# Reading an Antibody Interface on a Bacterial Acyl Carrier Protein

The target is malonate decarboxylase acyl carrier protein from Neisseria sp. 3986.

Target sequence: MERFSFSMPAAGTARRHAAAGCVASGDLEILLEPAAGGCLHITVMSSVNGGRARWRALFERALSDRAVPAGRVEIHDFGATPGVVRLRLAQIFTEAGV

Starting antibody, heavy-chain and light-chain variable domains: VH: QVQLVQSGAEVKKPGSSVKVSCKASGYTFTRYEYHWVRQAPGQGLEWIGYIDATIGEIEYNQNFKDKATITADESTNTAYMELSSLRSEDTAFYFCARGDGFLLYWGQGTTVTVSS VL: DIQLTQSPSSLSASVGDRVTMSCKSSQSITDFIKKADALAWYQQKPGKAPKLLIYWANKLASGVPSRFSGSGSGTDFTLTISSLQPEDIATYYCHQYAEGNTFGGGTKLEIK

Every structure and every outcome below was computed by a structure prediction model, and none has been confirmed by experiment. Residues are numbered sequentially along each chain as shown.

## Heavy-chain positions 33 and 57

Following Glu33Leu in the heavy chain, the complex with the target was predicted to be less stable. This residue sits in the first heavy-chain loop, CDR-H1, where the original glutamate packed against target His41. The model gave no confident position for the leucine, so its new contacts cannot be described. A likely reason for the drop is polarity: leucine offers nothing to a polar neighbour such as histidine. The substitution was dropped, and the starting antibody remained the working design.

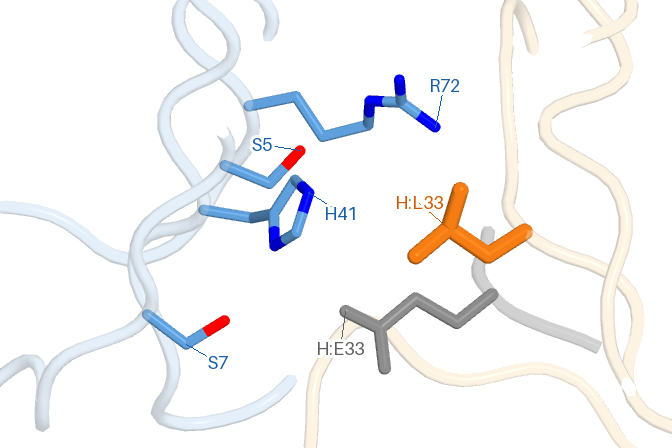
Close-up of heavy-chain Glu33Leu, with the old side chain in gray, the new one in orange, and target residues Ser5, Ser7, His41 and Arg72 in blue. Each close-up shows one of several predicted models, with close polar atoms joined by dashes; the description keeps to bonds found in a majority of the models.

With Glu57Asp installed in the heavy chain, the binder was predicted to prove inferior to the working design. Glu57 lies in the second loop, CDR-H2, where it formed a hydrogen bond to target Ser5 and a salt bridge with target Arg52. Aspartate carries the same charge on a shorter side chain, and the model could not place it with confidence. Since charge was unchanged, lost reach is the probable cause. Glutamate was kept.

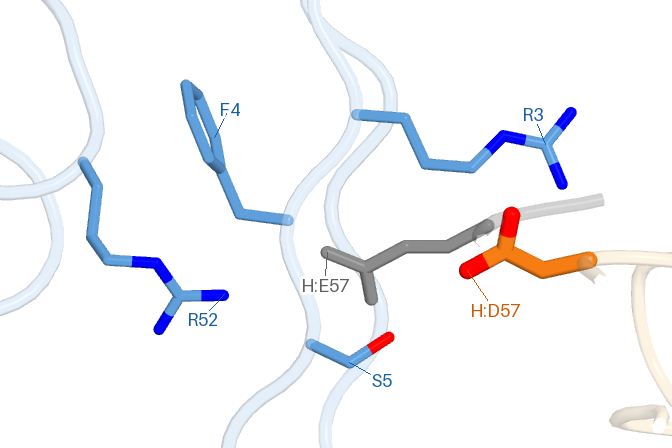
Close-up of heavy-chain Glu57Asp, with target residues Arg3, Phe4, Ser5 and Arg52.

The heavy-chain Glu33Gln variant of this binder was predicted to be a stronger binder than the working design. Glutamine has nearly the shape of glutamate but no charge. Its own contacts were modest, a loose approach to target Ser5 and His41 in place of the earlier packing on His41. Elsewhere, the backbone of heavy-chain Asp100 gained a hydrogen bond to target Ser7, and light-chain Ile33 came to pack on target Arg56. Taken with the leucine result, this suggests that the position favours a side chain that is polar yet uncharged, although such light contacts explain the gain only in part. Gln33 was carried forward.

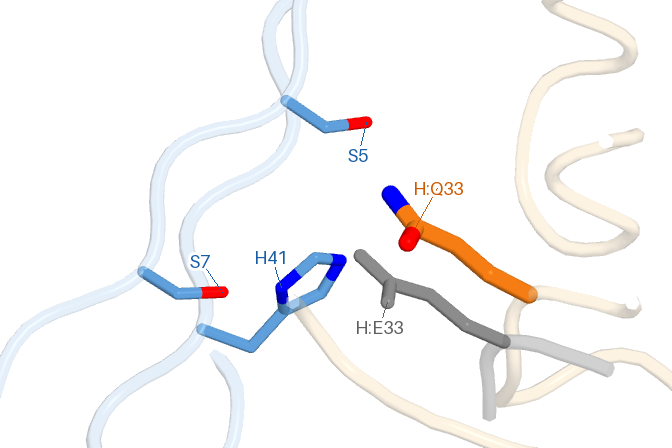
Close-up of heavy-chain Glu33Gln, with target residues Ser5, Ser7 and His41.

## The first loops of both chains and their neighbours

Under the variant combining heavy-chain Arg31Gln, heavy-chain Ile55Lys and light-chain Glu99Leu, interaction with the target was predicted to be strongly disfavoured. In the working design, heavy-chain Arg31 packed on target Arg72, hydrogen-bonded to it through its backbone, and formed a salt bridge with target Glu33. Heavy-chain Ile55 packed on target Arg3, Phe4, Thr43 and Met45, with a backbone hydrogen bond to Arg3. Light-chain Glu99 had no steady contact. None of the three new side chains could be placed confidently. Setting a lysine beside target Arg3 brings like charges together, which may have contributed, but the substitutions were not separated. All three were discarded.

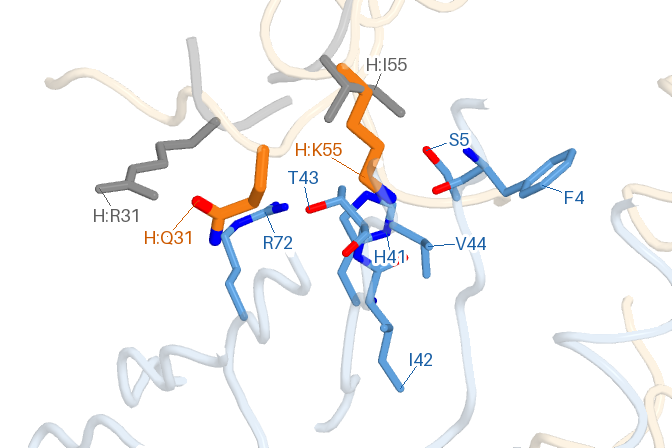
Close-up of heavy-chain Ile55Lys and Arg31Gln, laid onto the earlier design's pose, with target residues Phe4, Ser5, His41, Ile42, Thr43, Val44 and Arg72.

Following Ile33Glu in the light chain, the complex with the target was predicted to be much less stable. Ile33 belongs to the first light-chain loop, CDR-L1, and packed on target Met8, Arg56, Phe59 and Glu60. The glutamate had no confident position. The probable reason is that a charged group is poorly suited to a patch containing Met8 and Phe59, and target Glu60 would repel it. Isoleucine was retained.

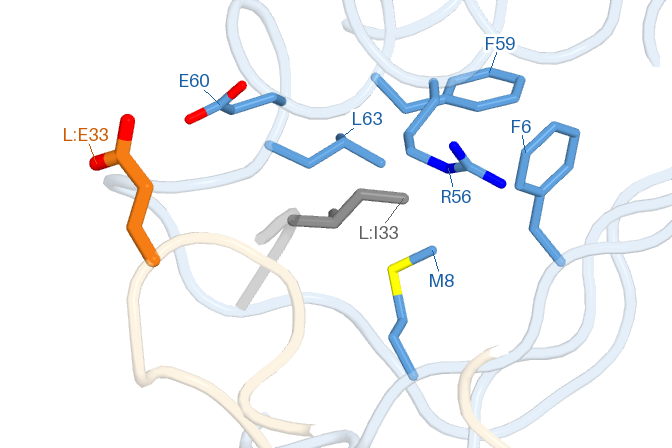
Close-up of light-chain Ile33Glu, laid onto the earlier design's pose, with target residues Phe6, Met8, Arg56, Phe59, Glu60 and Leu63.

With heavy-chain Arg31His and Asp100Asn and light-chain Lys59Arg installed together, the binder was predicted to prove superior to the working design. There were losses: His31 kept its packing on target Arg72 but gave up the salt bridge with target Glu33 and the backbone hydrogen bond, while Asn100 gave up a salt bridge with Arg72. Asn100 did keep its backbone hydrogen bond to target Ser7 and its packing on His41. Heavy-chain Asp52 also lost a hydrogen bond to Ser5. The clear gain was at light-chain position 59, in CDR-L2. There lysine had only grazed target Pro9, whereas arginine packed on it and hydrogen-bonded to the backbone of Ala10 and Gly38. Arginine's larger hydrogen-bonding group may account for this, but the share of each substitution is unknown. All three were carried forward.

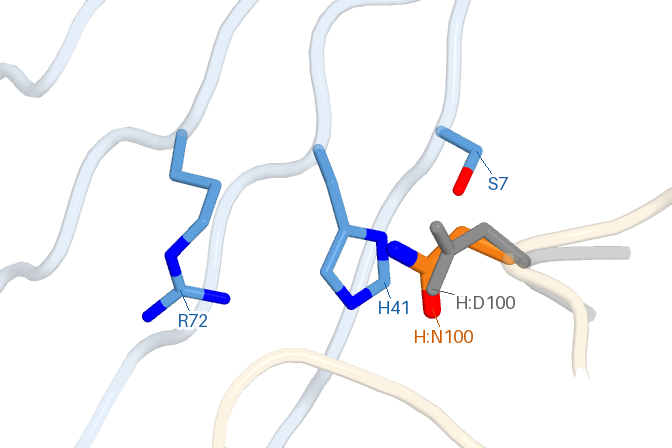
Close-up of heavy-chain Asp100Asn, with target residues Ser7, His41 and Arg72.

## Light-chain position 33

The light-chain Ile33Glu variant of this binder, now built on the updated working design, was predicted to be a far weaker binder. This time the glutamate could be placed, but it only brushed target Glu60 and Ser64, where isoleucine had packed on Phe6, Met8, Arg56, Phe59 and Glu60. Neighbouring light-chain Lys34 also lost its packing on Met8 and Pro9 and its hydrogen bond to the backbone of Leu63. New contacts to Ser5 from heavy-chain Tyr50 and Asp52 did not compensate. Exchanging hydrophobic packing for a negative charge near Glu60 remains the likeliest explanation. Isoleucine stayed.

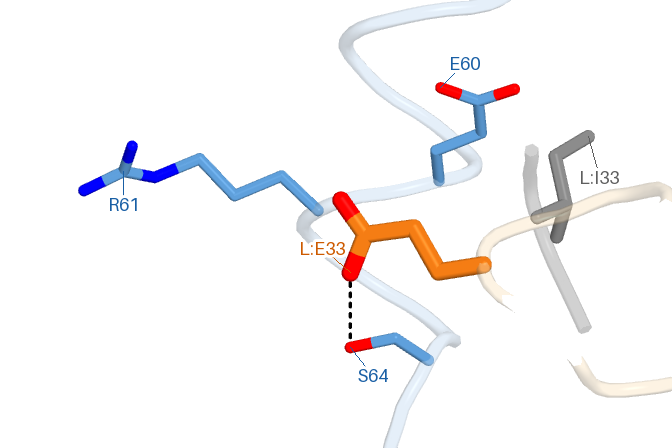
Close-up of light-chain Ile33Glu, with the old binder laid onto the new pose and target residues Glu60, Arg61 and Ser64.

Under the light-chain Ile33Leu variant, interaction with the target was predicted to be favoured. Leucine packed on target Met8, Glu60 and Leu63, giving up isoleucine's contacts with Phe6, Arg56 and Phe59. Nearby, light-chain Asp31 came to pack on Pro9, and Phe32 on Phe6 and Met8. Against this, Lys34 lost its packing on Met8 and Pro9, and heavy-chain Glu59 lost a salt bridge with Arg52. Leucine and isoleucine are equal in size and similarly hydrophobic, so the difference in branching probably mattered, perhaps by allowing the neighbours to settle. Leu33 joined the working design.

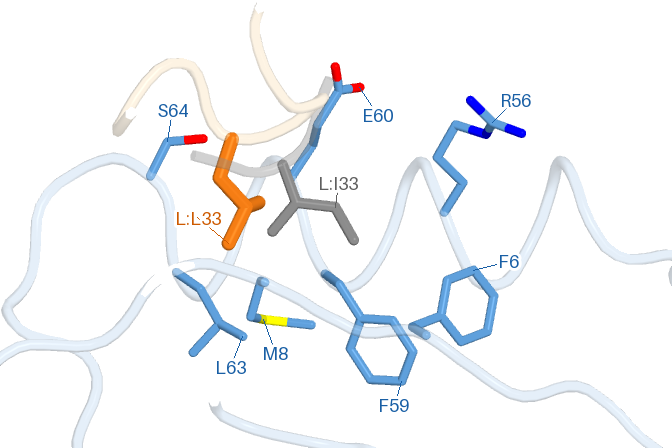
Close-up of light-chain Ile33Leu, with target residues Phe6, Met8, Arg56, Phe59, Glu60, Leu63 and Ser64.

Following heavy-chain Tyr50Asp and Asp52Asn together with light-chain Leu33Ile, the complex with the target was predicted to be much less stable. Before the change, Tyr50 made loose contact with target Ser5, Asp52 hydrogen-bonded to His41, and Leu33 packed on Met8, Glu60 and Leu63. No new side chain had a confident position, so the contacts cannot show which substitution did the damage. The working design was unchanged.

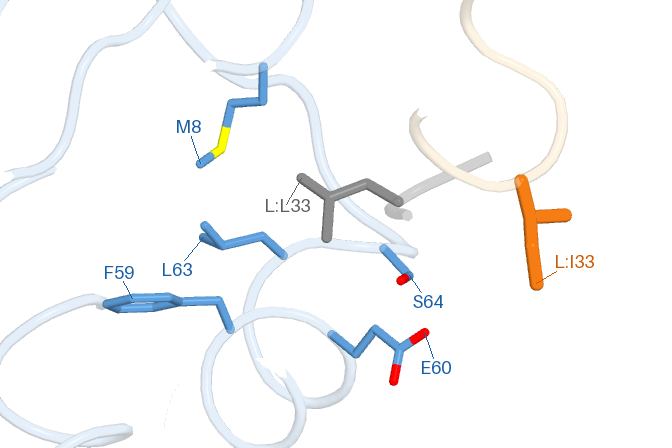
Close-up of light-chain Leu33Ile, laid onto the earlier design's pose, with target residues Met8, Phe59, Glu60, Leu63 and Ser64.

## The heavy-chain second loop

With Asp52Leu installed in the heavy chain, the binder was predicted to prove far inferior to the working design. Asp52 had hydrogen-bonded to target His41. Leucine made only slight contact with Ser5, His41 and Thr43, and heavy-chain Thr54 lost its packing on Thr43 and Glu74. The simplest inference is that a hydrophobic side chain cannot replace the lost hydrogen bond. Aspartate was kept.

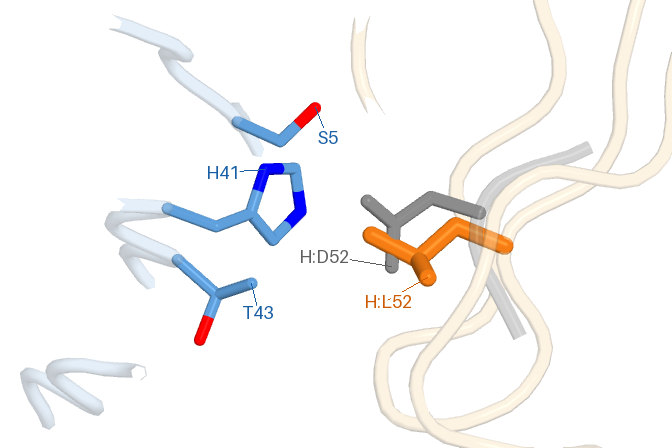
Close-up of heavy-chain Asp52Leu, with target residues Ser5, His41 and Thr43.

The variant of this binder with heavy-chain Ile55Gln and Gly101Ile and light-chain Glu99Asp was predicted to be a far weaker binder than the working design. Ile55 still made its backbone hydrogen bond to target Arg3 and packed on Arg3, Phe4, Thr43 and Met45. Gly101 lay loosely beside Ser7, and Glu99 now held a salt bridge with Arg56. None of the replacements was confidently placed. Polar glutamine may suit the neighbourhood of Phe4 and Met45 poorly, but the three effects cannot be separated. None was kept.

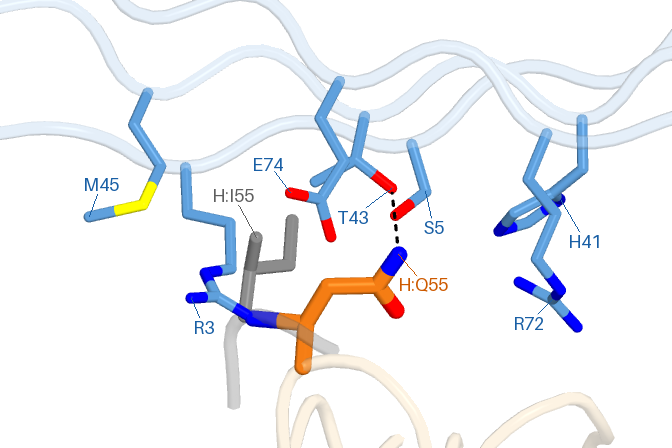
Close-up of heavy-chain Ile55Gln, with target residues Arg3, Ser5, His41, Thr43, Met45, Arg72 and Glu74.

## Light-chain loops around the edge

Under the light-chain Ala98Tyr variant, interaction with the target was predicted to be essentially unaffected. Position 98 is in the third light-chain loop, CDR-L3, and neither alanine nor tyrosine made steady contact there. Heavy-chain Glu59 gained a salt bridge with target Arg52, while light-chain Phe32 lost its packing on Phe6 and Lys35 a hydrogen bond to the backbone of Leu63. These shifts may simply have offset one another. Alanine remained in the working design.

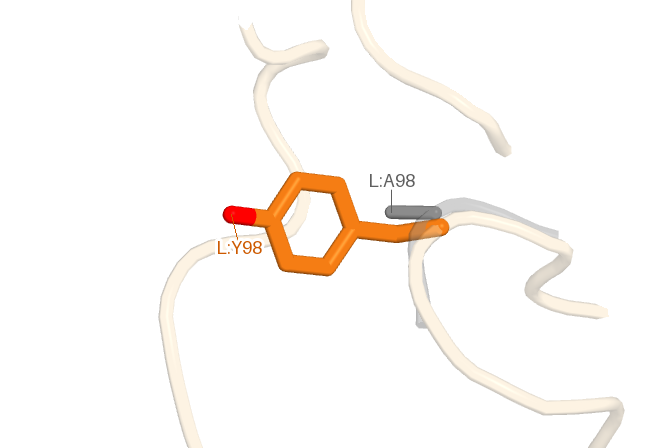
Close-up of light-chain Ala98Tyr, with no target residue close enough to be drawn.

Following Leu33Ile, Tyr55Ser and Arg59Leu, all in the light chain, the complex with the target was predicted to be less stable. Ile33 regained packing on target Phe6, Arg56 and Phe59, keeping Met8 but losing Glu60 and Leu63. Ser55 lost a loose contact with Gly37 and Gly38. Leu59 merely grazed Pro9, where arginine had hydrogen-bonded to the backbone of Ala10 and Gly38. Leucine's side chain cannot form such bonds, a plausible part of the cost, though the individual contributions were not isolated. Lys34 recovered its contacts with Met8, Pro9 and Leu63, evidently without making up the difference. The working design stood.

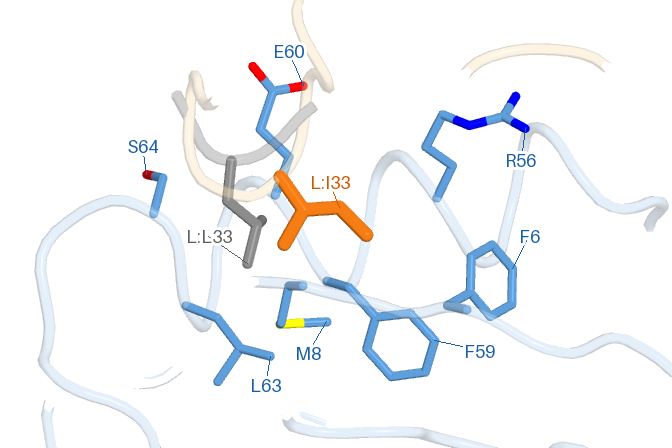
Close-up of light-chain Leu33Ile, with target residues Phe6, Met8, Arg56, Phe59, Glu60, Leu63 and Ser64.

With Asp31Met installed in the light chain, the binder was predicted to prove inferior to the working design. Asp31 had packed on target Pro9, whereas the methionine only skimmed Ser7. A hydrophobic side chain gains little beside a polar serine, which may explain the result. Light-chain Phe32 and Leu33 also lost their packing on Phe6 and Leu63, respectively. Several heavy-chain contacts appeared, including a salt bridge from Glu59 to Arg52, but did not offset the change. Aspartate was retained.

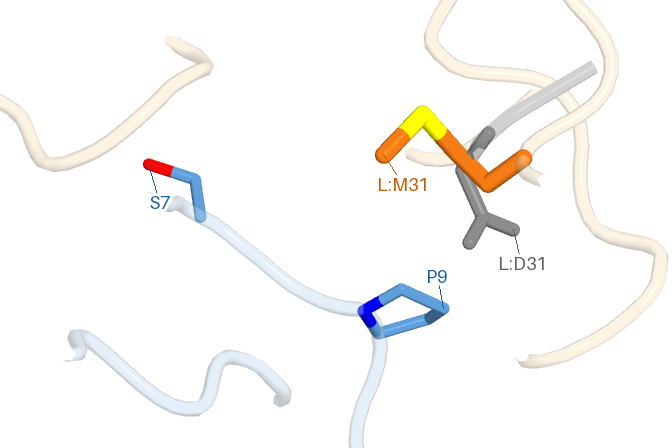
Close-up of light-chain Asp31Met, with target residues Ser7 and Pro9.

## The heavy-chain second loop and its surroundings

The heavy-chain Ile55Leu variant of this binder was predicted to be a far weaker binder than the working design. Leucine kept the backbone hydrogen bond to target Arg3 and the packing on Arg3, Thr43 and Met45, but lost contact with Phe4. Heavy-chain Glu57 also lost its salt bridge with Arg52. As the two side chains match in size and hydrophobic character, shape is the likely issue, although so large a drop exceeds what these contacts readily explain. Isoleucine stayed.

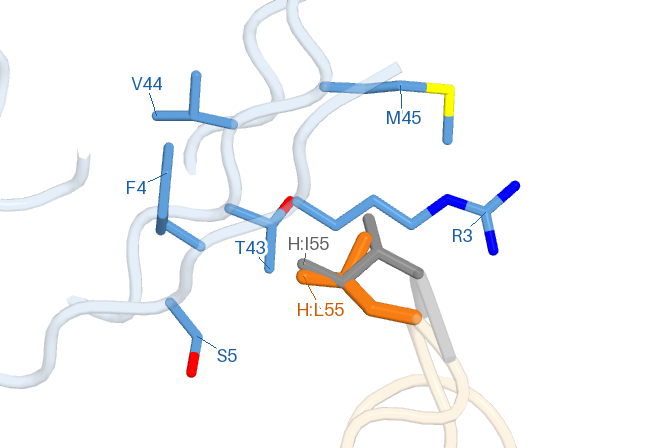
Close-up of heavy-chain Ile55Leu, with target residues Arg3, Phe4, Ser5, Thr43, Val44 and Met45.

Under the variant combining heavy-chain Thr54Arg with light-chain Asp31Met and Ala98Tyr, interaction with the target was predicted to be favoured. Thr54 had packed on target Thr43 and Glu74. Arg54 packed on Glu74 and formed a salt bridge with it, a natural pairing of opposite charges, despite lying close to the like-charged Arg72. Met31 now packed on Met8 and Pro9, and the backbone of Tyr98 hydrogen-bonded to Arg56. Light-chain Phe32 lost contacts with Phe6, Arg56 and Phe59. Met31 alone had been unfavourable and Tyr98 alone neutral, so the gain depended on Arg54 or on the combination; Arg54 was not tested alone. All three entered the working design.

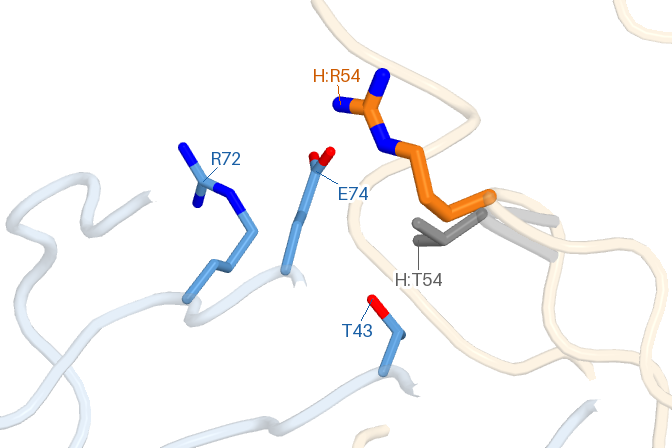
Close-up of heavy-chain Thr54Arg, with target residues Thr43, Arg72 and Glu74.

Following Asp52Leu in the heavy chain, tried again on this new background, the complex with the target was predicted to be much less stable. Asp52 now packed on target Ser5 as well as hydrogen-bonding to His41, and leucine again made only loose contact with Ser5, His41 and Thr43. Heavy-chain His31 and Tyr50 lost hydrogen bonds to Arg72 and Ser5, and Gln33 its packing on His41. The missing polar interaction is again the likely cause. Aspartate was kept.

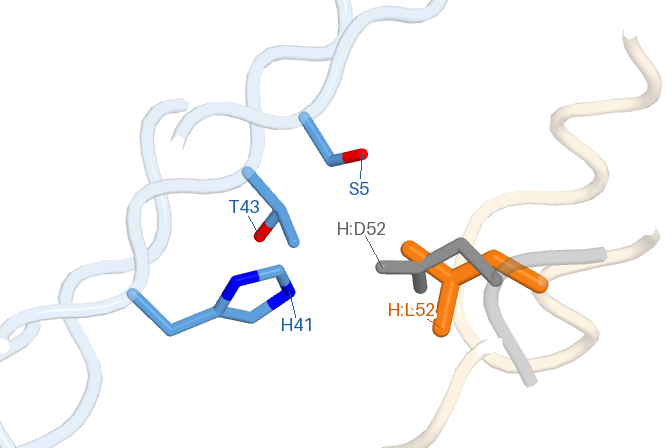
Close-up of heavy-chain Asp52Leu on the updated design, with target residues Ser5, His41 and Thr43.

With heavy-chain Asp52Leu and light-chain Ala61Glu and Tyr97Phe installed, the binder was predicted to prove far inferior to the working design. Leu52 showed the same loose contacts as before, while positions 61 and 97 had no steady contact before or after. Tyr50 and Gln33 again lost their bonds to Ser5 and His41. New hydrogen bonds from Asn100 to His41 and from light-chain Arg59 to the backbone of Gly38 did not rescue the design. The repeated failure of Leu52 makes it the probable culprit, though the other two were not tested alone. None was adopted.

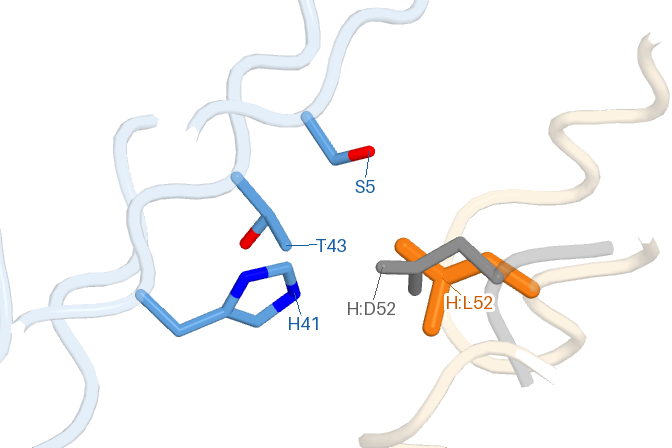
Close-up of heavy-chain Asp52Leu in the candidate that also carried light-chain Ala61Glu and Tyr97Phe, with target residues Ser5, His41 and Thr43.

## The assembled interface

The best design overall was the candidate that introduced heavy-chain Arg54 with light-chain Met31 and Tyr98. It was predicted to be a far stronger binder than the starting antibody.

Best design, heavy and light chains: VH: QVQLVQSGAEVKKPGSSVKVSCKASGYTFTHYQYHWVRQAPGQGLEWIGYIDARIGEIEYNQNFKDKATITADESTNTAYMELSSLRSEDTAFYFCARGNGFLLYWGQGTTVTVSS VL: DIQLTQSPSSLSASVGDRVTMSCKSSQSITMFLKKADALAWYQQKPGKAPKLLIYWANRLASGVPSRFSGSGSGTDFTLTISSLQPEDIATYYCHQYYEGNTFGGGTKLEIK

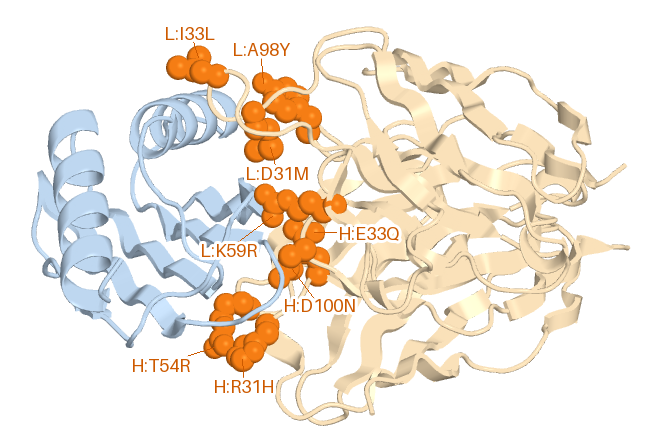
The whole final complex, with the target in pale blue, the binder in pale orange, and the side chains that differ from the start shown as orange spheres.

## What this target wants from a binder

The predictions favour a heavy chain that meets the target's polar strand residues with well-matched polar groups. Position 52 should stay aspartate, facing His41 and Ser5; leucine failed there every time. Position 57 wants the full length of glutamate to reach Ser5 and Arg52. Position 33 favours neutral, polar glutamine over glutamate, and glutamate over leucine. Position 55 is the hydrophobic exception: isoleucine suits the surface formed by Arg3, Phe4, Thr43 and Met45, and even leucine was costly. Lysine and glutamine also failed there, but only in company. Arginine at position 54 is promising for its pairing with Glu74, with its separate effect still unproven.

On the light chain, position 33 calls for a hydrophobic side chain, leucine above isoleucine, and an acid should be avoided. Arginine at position 59 appears useful for reaching the backbone near Ala10 and Gly38, though it was only ever changed alongside other residues. Methionine at position 31 was favourable only in combination, when it packed on Met8 and Pro9. The broader lesson is to match charge, polarity and shape to the immediate neighbours, and to retest a substitution when its surroundings change.